# Designing a nanobody against a colicin E3-like ribonuclease domain

The target is a colicin E3-like ribonuclease domain-containing protein from Bacillaceae.

Target sequence, possibly one domain of the protein: MPPAERVATVRSKAQEVAKNAGLVKDSKLSKINGRDVYKDPKTGDLYSVDTQHGRFEKTNSKGKHQGEVDFDFMPTKPADASGGHNLKVK

Starting nanobody, numbered sequentially rather than by an antibody scheme: EVQLVESGGGVVQPGRSLRLSCAASGFTLSLTDMSWVRQAPGKGLEWIGDIFTTGSTIYNPSLKSLVTISRDDSTNTLYLQMNSLRAEDTAIYYCAKMGDGPRGYYDLWGKGTLVTVSS

A model of the two together, with the target as the first chain:
Amino acid sequence: MPPAERVATVRSKAQEVAKNAGLVKDSKLSKINGRDVYKDPKTGDLYSVDTQHGRFEKTNSKGKHQGEVDFDFMPTKPADASGGHNLKVK
Amino acid sequence: EVQLVESGGGVVQPGRSLRLSCAASGFTLSLTDMSWVRQAPGKGLEWIGDIFTTGSTIYNPSLKSLVTISRDDSTNTLYLQMNSLRAEDTAIYYCAKMGDGPRGYYDLWGKGTLVTVSS
């Protein structure tokens, strides 16, 4: 079991990193997807938080997976074309 | 055979520093997200910090100024540097490998190394 302070710290760090990068939390998409989702207002790209691994899953504005990045925005995984990592954007 | 072995624990005086090691075998550390966690006598687990595959780190805010996590990819070894040790830092220290599934965050643990901070 992960310590509760880790989950809270990961979510708080994601919020700080997102704010510093000019991303804005999208409350509707966060509720739809059951996780924190941040949006780049310039590109429409979406960044959802993976609290287990402490990183973002990146998608385009239509929710198609574009890869993973860590909290320094360094790539950790490439785009998954299977659709398994897409976000719901309704 | 996949395992993690912590070392470097022992008895240290308050105010001193200590560096713990975590030797990994059977998998590559640089491809895996890793954590340091500790458990003081009679208490629950306390998360210290993570190092991610890219080398980025994140720390428990209550410990952030006292600890540093690093990794040596050539020796497949994870480190925890602890400074300004206090009696409340007495604990068994574990390194842990993060899992990929929803079942749990950690799918491999070392057996721990005991650090006792005593005057």
């Amino acid at each position: 079991m992960p310590p509760a302070e880790r989950v809270a710290t990961v979510r708080s760090k994601a919020q700080e990193v997102a704010k510093n990068a000019g991303l804005v939390k999208d409350s509707k998409l966060s509720k739809i997807n059951g996780r924190d989702v941040y949006k780049d207002p310039k590109t429409g790209d979406l960044y959802s938080v993976d609290t287990q691994h402490g990183r973002f899953e990146k998608t385009n504005s239509k929710g198609k997976h574009q890869g993973e990045v860590d909290f320094d925005f360094m790539p950790t995984k490439p785009a998954d074309a299977s659709g398994g990592h897409n976000l719901k954007v309704k | 055979e996949v395992q993690l072995v912590e070392s470097g624990g022992g008895v240290v005086q308050p105010g001193r520093s200590l560096r713990l090691s975590c030797a990994a075998s059977g998998f590559t550390l640089s491809l895996t997200d890793m954590s340091w966690v500790r458990q003081a006598p009679g208490k629950g687990l306390e998360w210290i910090g993570d190092i991610f595959t890219t080398g980025s780190t994140i720390y428990n805010p209550s410990l952030k100024s006292l600890v540093t996590i690093s990794r040596d990819d050539s020796t497949n070894t994870l480190y925890l540097q602890m400074n300004s040790l206090r009696a409340e830092d007495t604990a068994i220290y574990y390194c842990a490998k993060m899992g990929d599934g929803p079942r749990g965050y950690y799918d491999l643990w070392g057996k721990g190394t005991l650090v006792t901070v005593s005057s």

Every structure and every change in binding described here is a computed prediction, not a measurement.

## The binder's CDR loops

Round 1 makes D50E, F52S and T53Y in CDR2, and predicted affinity decreases relative to the starting design. The mutations lengthen an acid, remove an aromatic ring and add another next door. Neither design settles reliably on the target, so contacts cannot explain the loss.

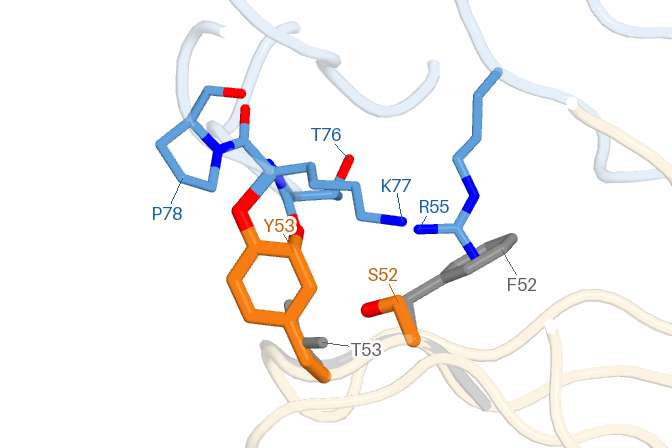
T53Y and F52S near target Arg55, Thr76, Lys77 and Pro78, with the old binder laid onto the new pose, old side chains gray, new ones orange and target residues blue. The close-ups each come from a single predicted structure, whose polar contacts are dashed; the text follows the consensus of the predictions, so the two can differ.

Round 2 tries M98E, R103S and Y105E in CDR3, and the variant underperforms the start in silico. The loop becomes much more negative and gives up hydrophobic surface, but its placement remains too uncertain to say which matters.

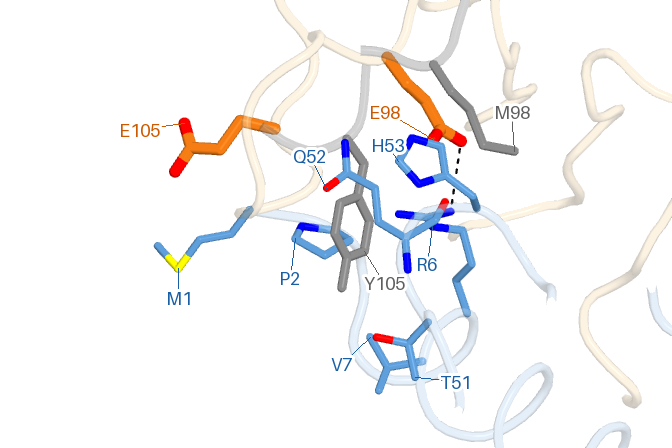
Y105E and M98E, with target Pro2, Arg6, Gln52 and His53.

Round 3 combines D33Q in CDR1 with G99E and D100L in CDR3, for a predicted loss. Two acids become neutral and a flexible glycine becomes charged. There is still no dependable pose to interpret, and the starting design stays.

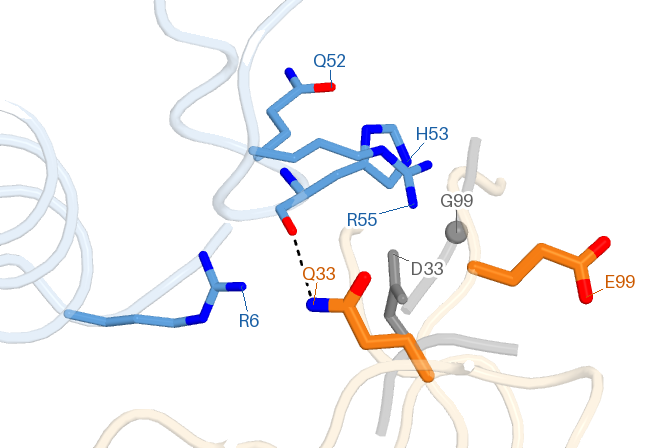
D33Q and G99E, with target Arg6, Gln52, His53 and Arg55.

In round 4, M98I is made alone in CDR3, and predicted affinity increases. The nanobody now takes a credible pose, with Ile98 resting against target Gln52. Isoleucine is branched and less flexible than methionine, so it may steady the loop, although there are no reliable earlier contacts for comparison. This becomes the best design so far.

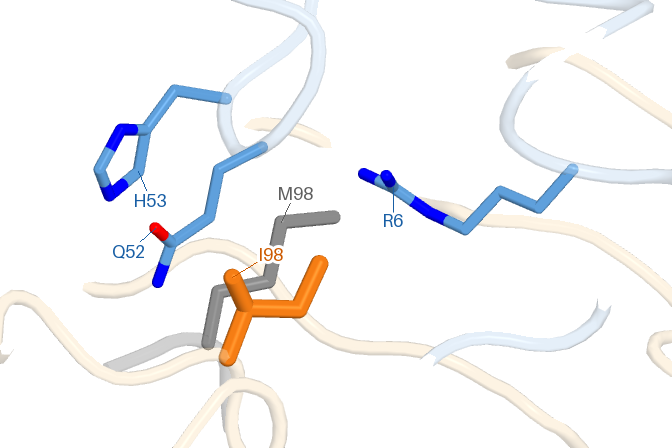
M98I beside target Arg6, Gln52 and His53.

## The surfaces around target Arg6 and Asp70

Round 5 tests Y105E by itself, and computed binding goes down. In the best design so far, Tyr105 of CDR3 lies against target Pro2, Arg6 and Gln52, and hydrogen-bonds to Arg6 and the backbone of target Thr51. Glutamate might seem a natural partner for that arginine, yet the pose becomes uncertain. Its charge probably cannot replace the ring's packing.

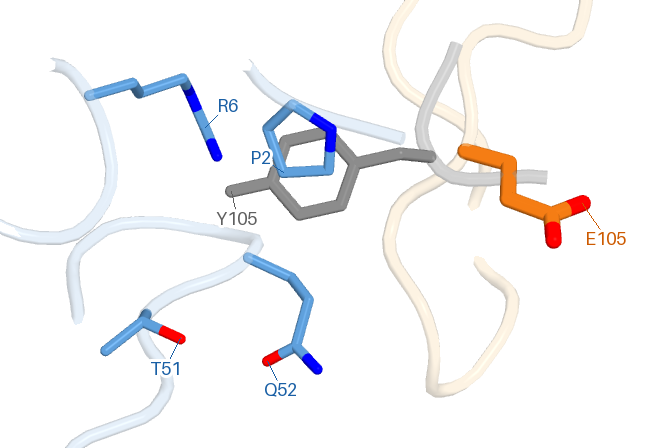
Y105E, with target Pro2, Arg6, Thr51 and Gln52.

With T53D, T54H and S56N in round 6, predicted affinity is lower. Beforehand, Thr54 in CDR2 sits against target Asp70, while Thr53 grazes target Arg55 and Ser56 grazes target Asp72. The variant cannot be placed reliably. An added acid near these aspartates, or a larger ring at position 54, could be responsible.

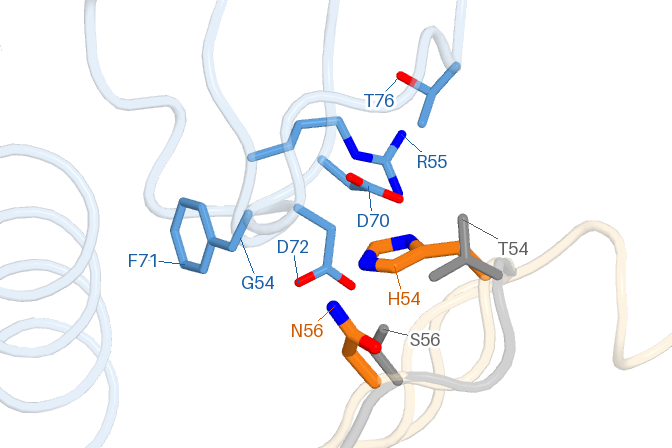
T54H and S56N, with target Arg55, Asp70, Phe71 and Asp72.

Round 7 makes Y105L, and predicted affinity is essentially unchanged. Leucine still fits against target Pro2, Arg6 and Gln52, but lacks the tyrosine's hydrogen bonds. This suggests that nonpolar packing does most of the work at this position. The best design so far keeps Tyr105.

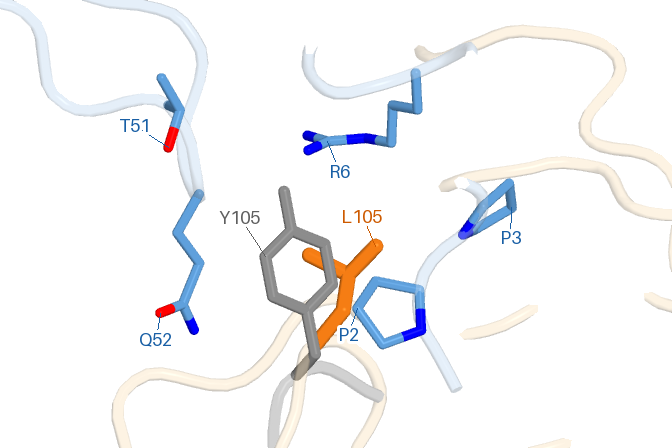
Y105L, with target Pro2, Pro3, Arg6 and Gln52.

Round 8 puts Y105D at the same site and gives a predicted loss. The tyrosine's packing and hydrogen bonds give way to an ill-defined pose. Both acids have now fared worse than leucine, which fits a patch that prefers a nonpolar partner. The target's proline ring and the hydrocarbon stems of its arginine and glutamine can provide such a surface.

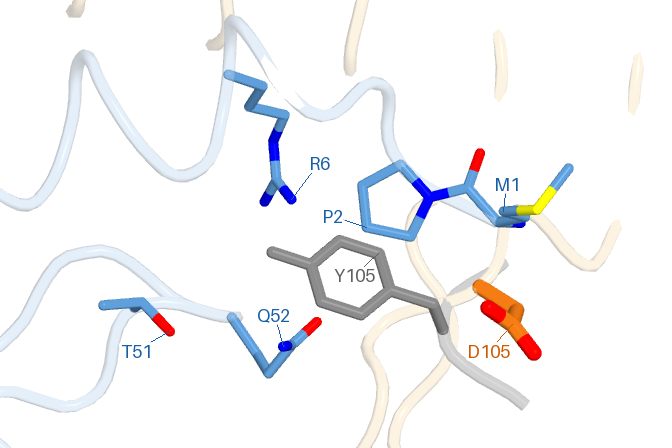
Y105D, with target Met1, Pro2, Arg6 and Gln52.

## The salt bridges and the target's Gln52 loop

Round 9 brings together D33E, G99L and Y105H, and predicted affinity decreases sharply. Before the change, binder Asp33 forms a salt bridge with target Arg55, Gly99 makes backbone hydrogen bonds to target Gln52 and His53, and Tyr105 covers the patch at target Pro2. Afterwards no trustworthy pose remains. Each mutation alters a contacting residue, so the loss cannot be assigned to any one of them.

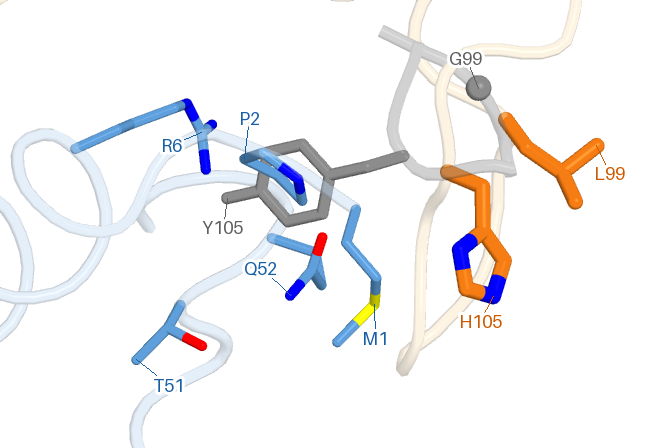
Y105H and G99L, with target Pro2, Arg6, Thr51 and Gln52.

In round 10, D50K, S56G and G99Y produce a large predicted loss. Asp50 in CDR2 had been lying against target Arg6 and forming a salt bridge with it, and lysine would set positive charge against positive charge. That is a plausible cause, but the variant's pose is unresolved. It also removes the serine near target Asp72 and puts a ring on the glycine that bonded to target Gln52 and His53.

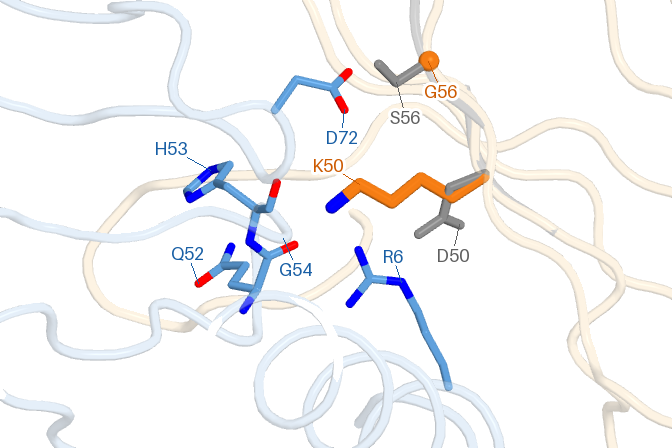
S56G and D50K near target Arg6, His53 and Asp72, with the variant laid onto the earlier design's pose.

Round 11 introduces I58L, G101E and R103G, and the variant outperforms the best design so far in silico. Leu58 in CDR2 covers the same helical residues as isoleucine did: target Thr9, Val10 and Lys13. In CDR3, positions 101 and 103 previously had no lasting contact, and both now make backbone hydrogen bonds to target Gln52. The gain may come from a better loop shape, a better fit on the helix, or both. All three mutations are carried forward.

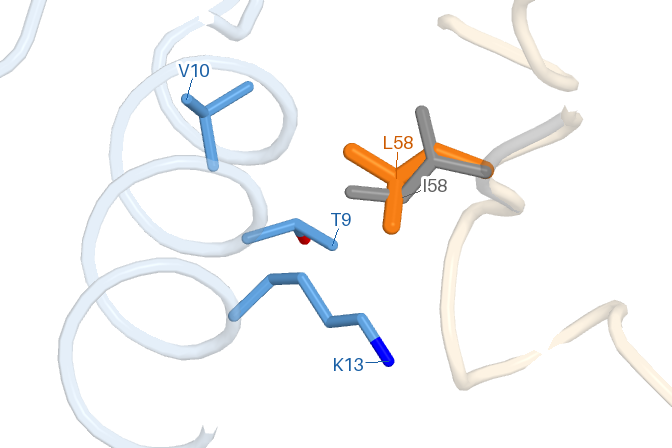
I58L, with target Thr9, Val10 and Lys13.

Round 12 introduces S56L, G99N and Y105L, and computed binding goes up. Ser56 had no persistent contact by this stage, whereas Leu56 brushes target Lys13 and Phe71. Asn99 keeps the glycine's backbone hydrogen bonds to target Gln52 and His53. Leu105 meets target Pro2 and Arg6, where the tyrosine had most recently met Pro2 and Gln52.

Elsewhere, target Gln52 loses its close packing with Ile98 and its hydrogen bond with Gly103. The contacts therefore offer no clear source for the gain, and Y105L was neutral when tried alone. The three mutations join the best design so far.

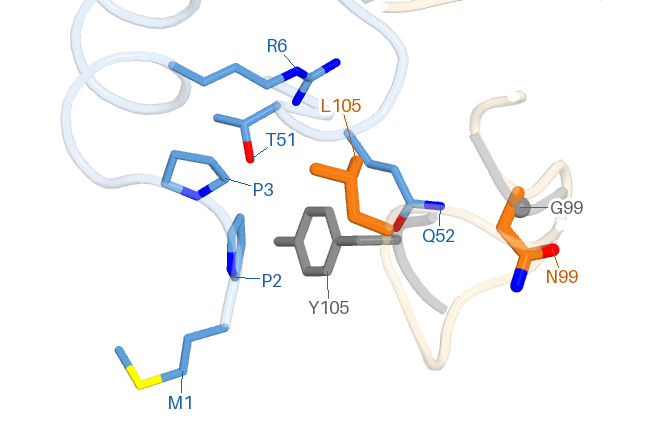
Y105L and G99N, with target Pro2, Pro3, Arg6 and Gln52.

## CDR2 and CDR3 around target His53 and Phe71

Round 13 makes F52T, Y59Q and D100T, and predicted affinity is much lower. The ring of Phe52 in CDR2 lies over target His53 and Gly54, while threonine only just reaches His53. Positions 59 and 100 keep their faint contacts with target Thr9 and His53, respectively. Thr54 trades packing for a hydrogen bond to target Asp70, and Leu56 settles against target Asp70 and Asp72. Loss of the ring is the likeliest cause, though it is not tested alone.

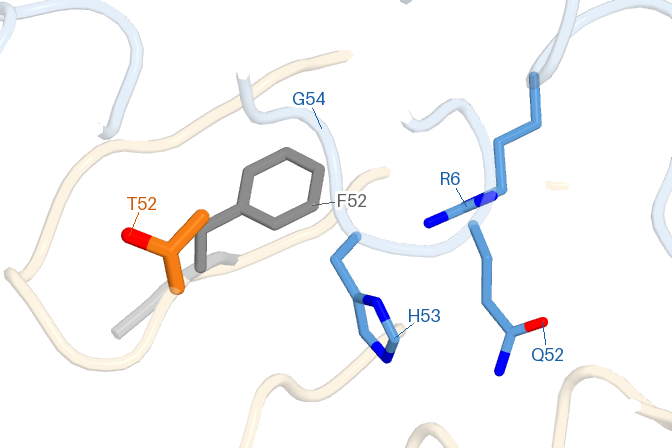
F52T, with target Arg6, Gln52, His53 and Gly54.

Round 14 tests L56W alone, and the variant underperforms in silico. Where leucine only skimmed target Lys13 and Phe71, tryptophan presses against both and against target Asp72, to which it also hydrogen-bonds. Binder Leu45 gains packing with target Met1, and Thr53 gains a hydrogen bond to target Arg55. These added contacts do not explain the loss, a reminder that a busier interface need not have higher predicted affinity. Leu56 stays.

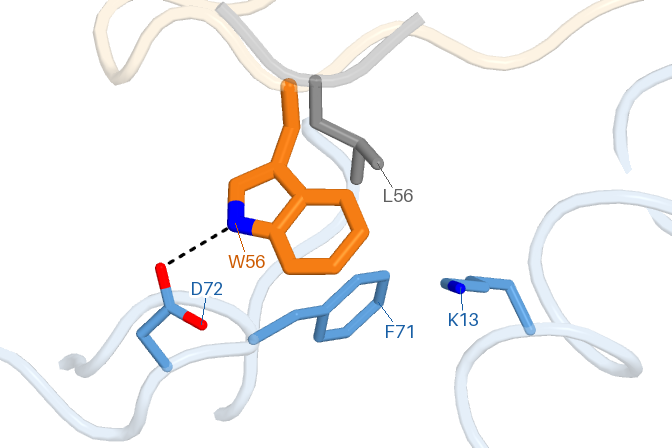
L56W, with target Lys13, Phe71 and Asp72.

In round 15, I98M, N99G and E101G restore three starting residues in CDR3, and computed binding goes down steeply. Met98 stays loosely near target Arg6 and Gln52 but no longer reaches His53. Gly99 keeps the backbone hydrogen bond to target His53 and loses the one to Gln52, while Gly101 also lets go of Gln52. The replaced residues probably help, as a group, to hold the CDR3 backbone against this target loop.

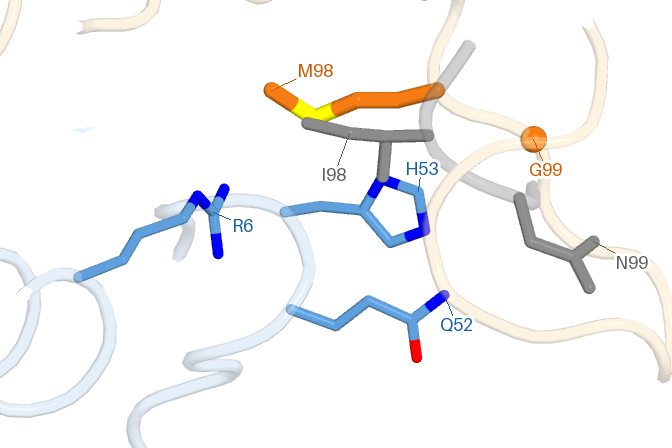
N99G and I98M, with target Arg6, Gln52 and His53.

Round 16 makes the single mutation D50H, and the predicted loss is large. Asp50 had supplied both packing and a salt bridge to target Arg6, and with histidine the nanobody has no well-defined placement. A bulkier, mostly neutral ring is presumably a poor substitute for a carboxylate beside arginine. Unlike round 10, this result isolates position 50.

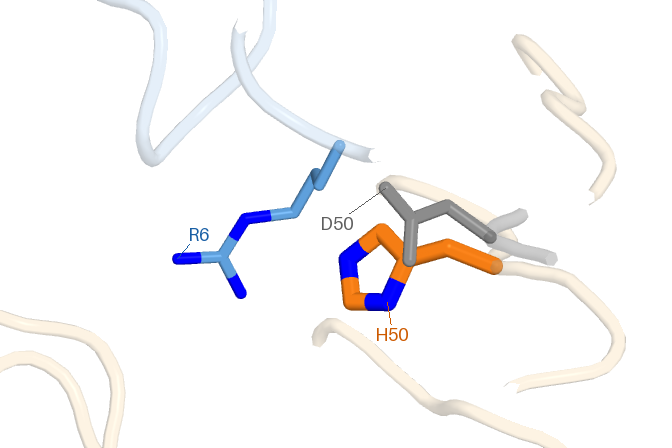
D50H, with target Arg6.

With L56I, N99G and G104S in round 17, predicted affinity decreases. Ile56 exchanges leucine's light contacts for packing against target Asp70, Phe71 and Asp72, and Thr54 gains a hydrogen bond to Asp70. Gly99 retains the backbone bonds to target Gln52 and His53, and position 104 stays at the fringe of Gln52. Nothing in these contacts clearly accounts for the loss.

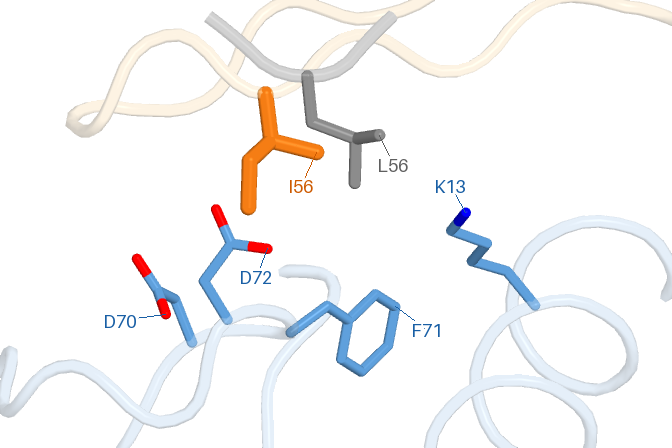
L56I, with target Lys13, Asp70, Phe71 and Asp72.

Round 18 combines F52Y, L58Y and I98E, and the variant underperforms by a wide margin in silico. It adds a hydroxyl to the ring over target His53 and Gly54, enlarges the residue on the target helix, and puts a charge where Ile98 lightly met target Arg6, Gln52 and His53. Crowding or a buried charge could be at fault, but the new pose is too uncertain to tell.

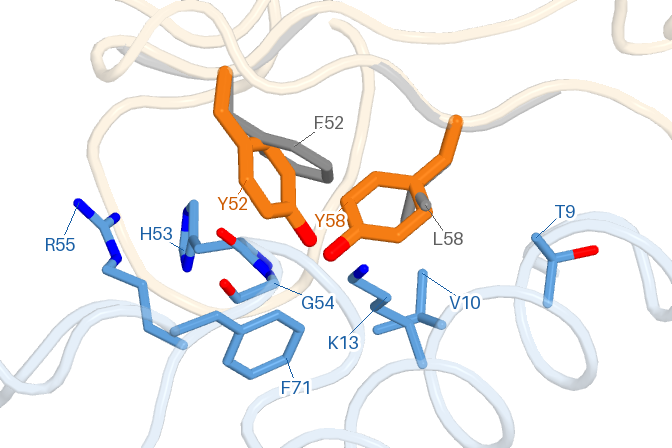
L58Y and F52Y near target Thr9, Val10, Lys13, His53 and Gly54, with the variant laid onto the earlier design's pose.

Round 19 tries F52E, L58I and N99R, and predicted affinity is far lower. Glu52 replaces the ring's packing with a salt bridge to target Arg55, but also comes close to the like charge of target Asp70. The pose shifts, and Ile58 meets target Gly54 and Phe71 instead of the helix. Binder Trp47 loses its packing against target Glu5, as does Asp50 against target Arg6, although Arg99 keeps the backbone bonds to target Gln52 and His53. The new salt bridge apparently cannot repay these disruptions.

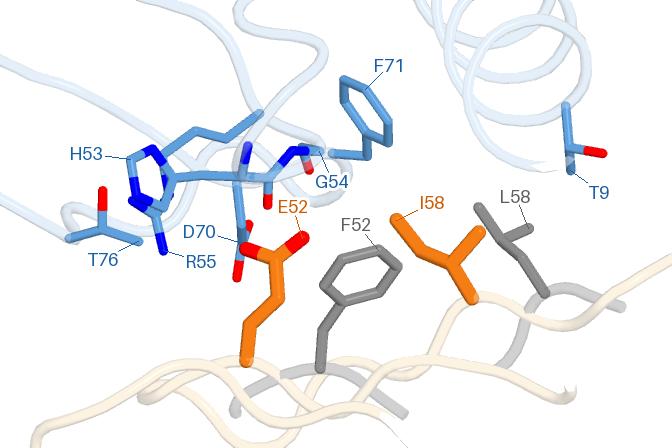
F52E and L58I, with target His53, Gly54, Arg55, Asp70 and Phe71.

## The whole interface

The best design overall comes from round 12 and carries S56L, I58L, M98I, G99N, G101E, R103G and Y105L. Its predicted affinity is far higher than that of the start, and its interface is modelled with moderate confidence.

Final nanobody: EVQLVESGGGVVQPGRSLRLSCAASGFTLSLTDMSWVRQAPGKGLEWIGDIFTTGLTLYNPSLKSLVTISRDDSTNTLYLQMNSLRAEDTAIYYCAKINDEPGGLYDLWGKGTLVTVSS

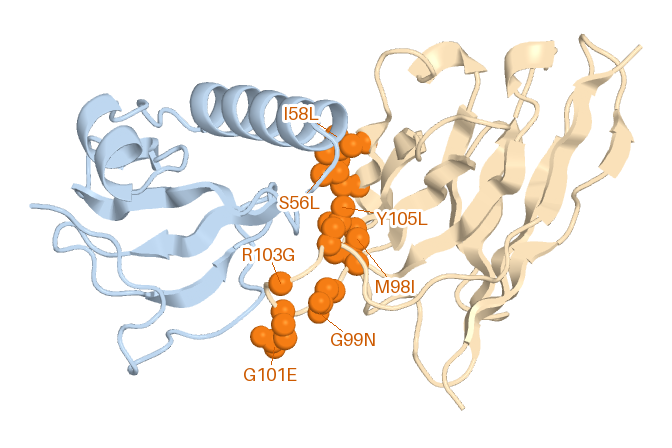
The whole final complex, with the target pale blue, the binder pale orange and side chains that differ from the start as orange spheres.

The predictions favor a binder that meets the target's arginines with acids at particular positions. Asp50 opposite target Arg6 has the strongest support, since replacing it with histidine alone causes a large predicted loss. Asp33 pairs with target Arg55, but is changed only alongside other residues.

Around these charges, the predictions favor nonpolar packing: phenylalanine at 52 over target His53 and Gly54, leucine at 58 along the target helix, and leucine or tyrosine at 105 beside target Pro2. Thr54 rests against target Asp70. In the framework, Trp47 covers target Pro3, Glu5, Arg6 and Thr9, and Asn60 meets target Glu5, though neither is varied.

CDR3 holds target Gln52 and His53 mainly through backbone hydrogen bonds at positions 99 and 101. The favored combination of Ile98, Asn99, Glu101 and Gly103 may work by shaping that loop, with only M98I shown to help by itself.

The predictions argue against acids at 105, loss of the acid at 50, and tryptophan in place of Leu56. Less directly, they discourage replacing Phe52, since every combination that does so has lower predicted affinity. They favor preserving the existing packing, charge pairs and backbone bonds over adding contacts around target Asp70 and Asp72.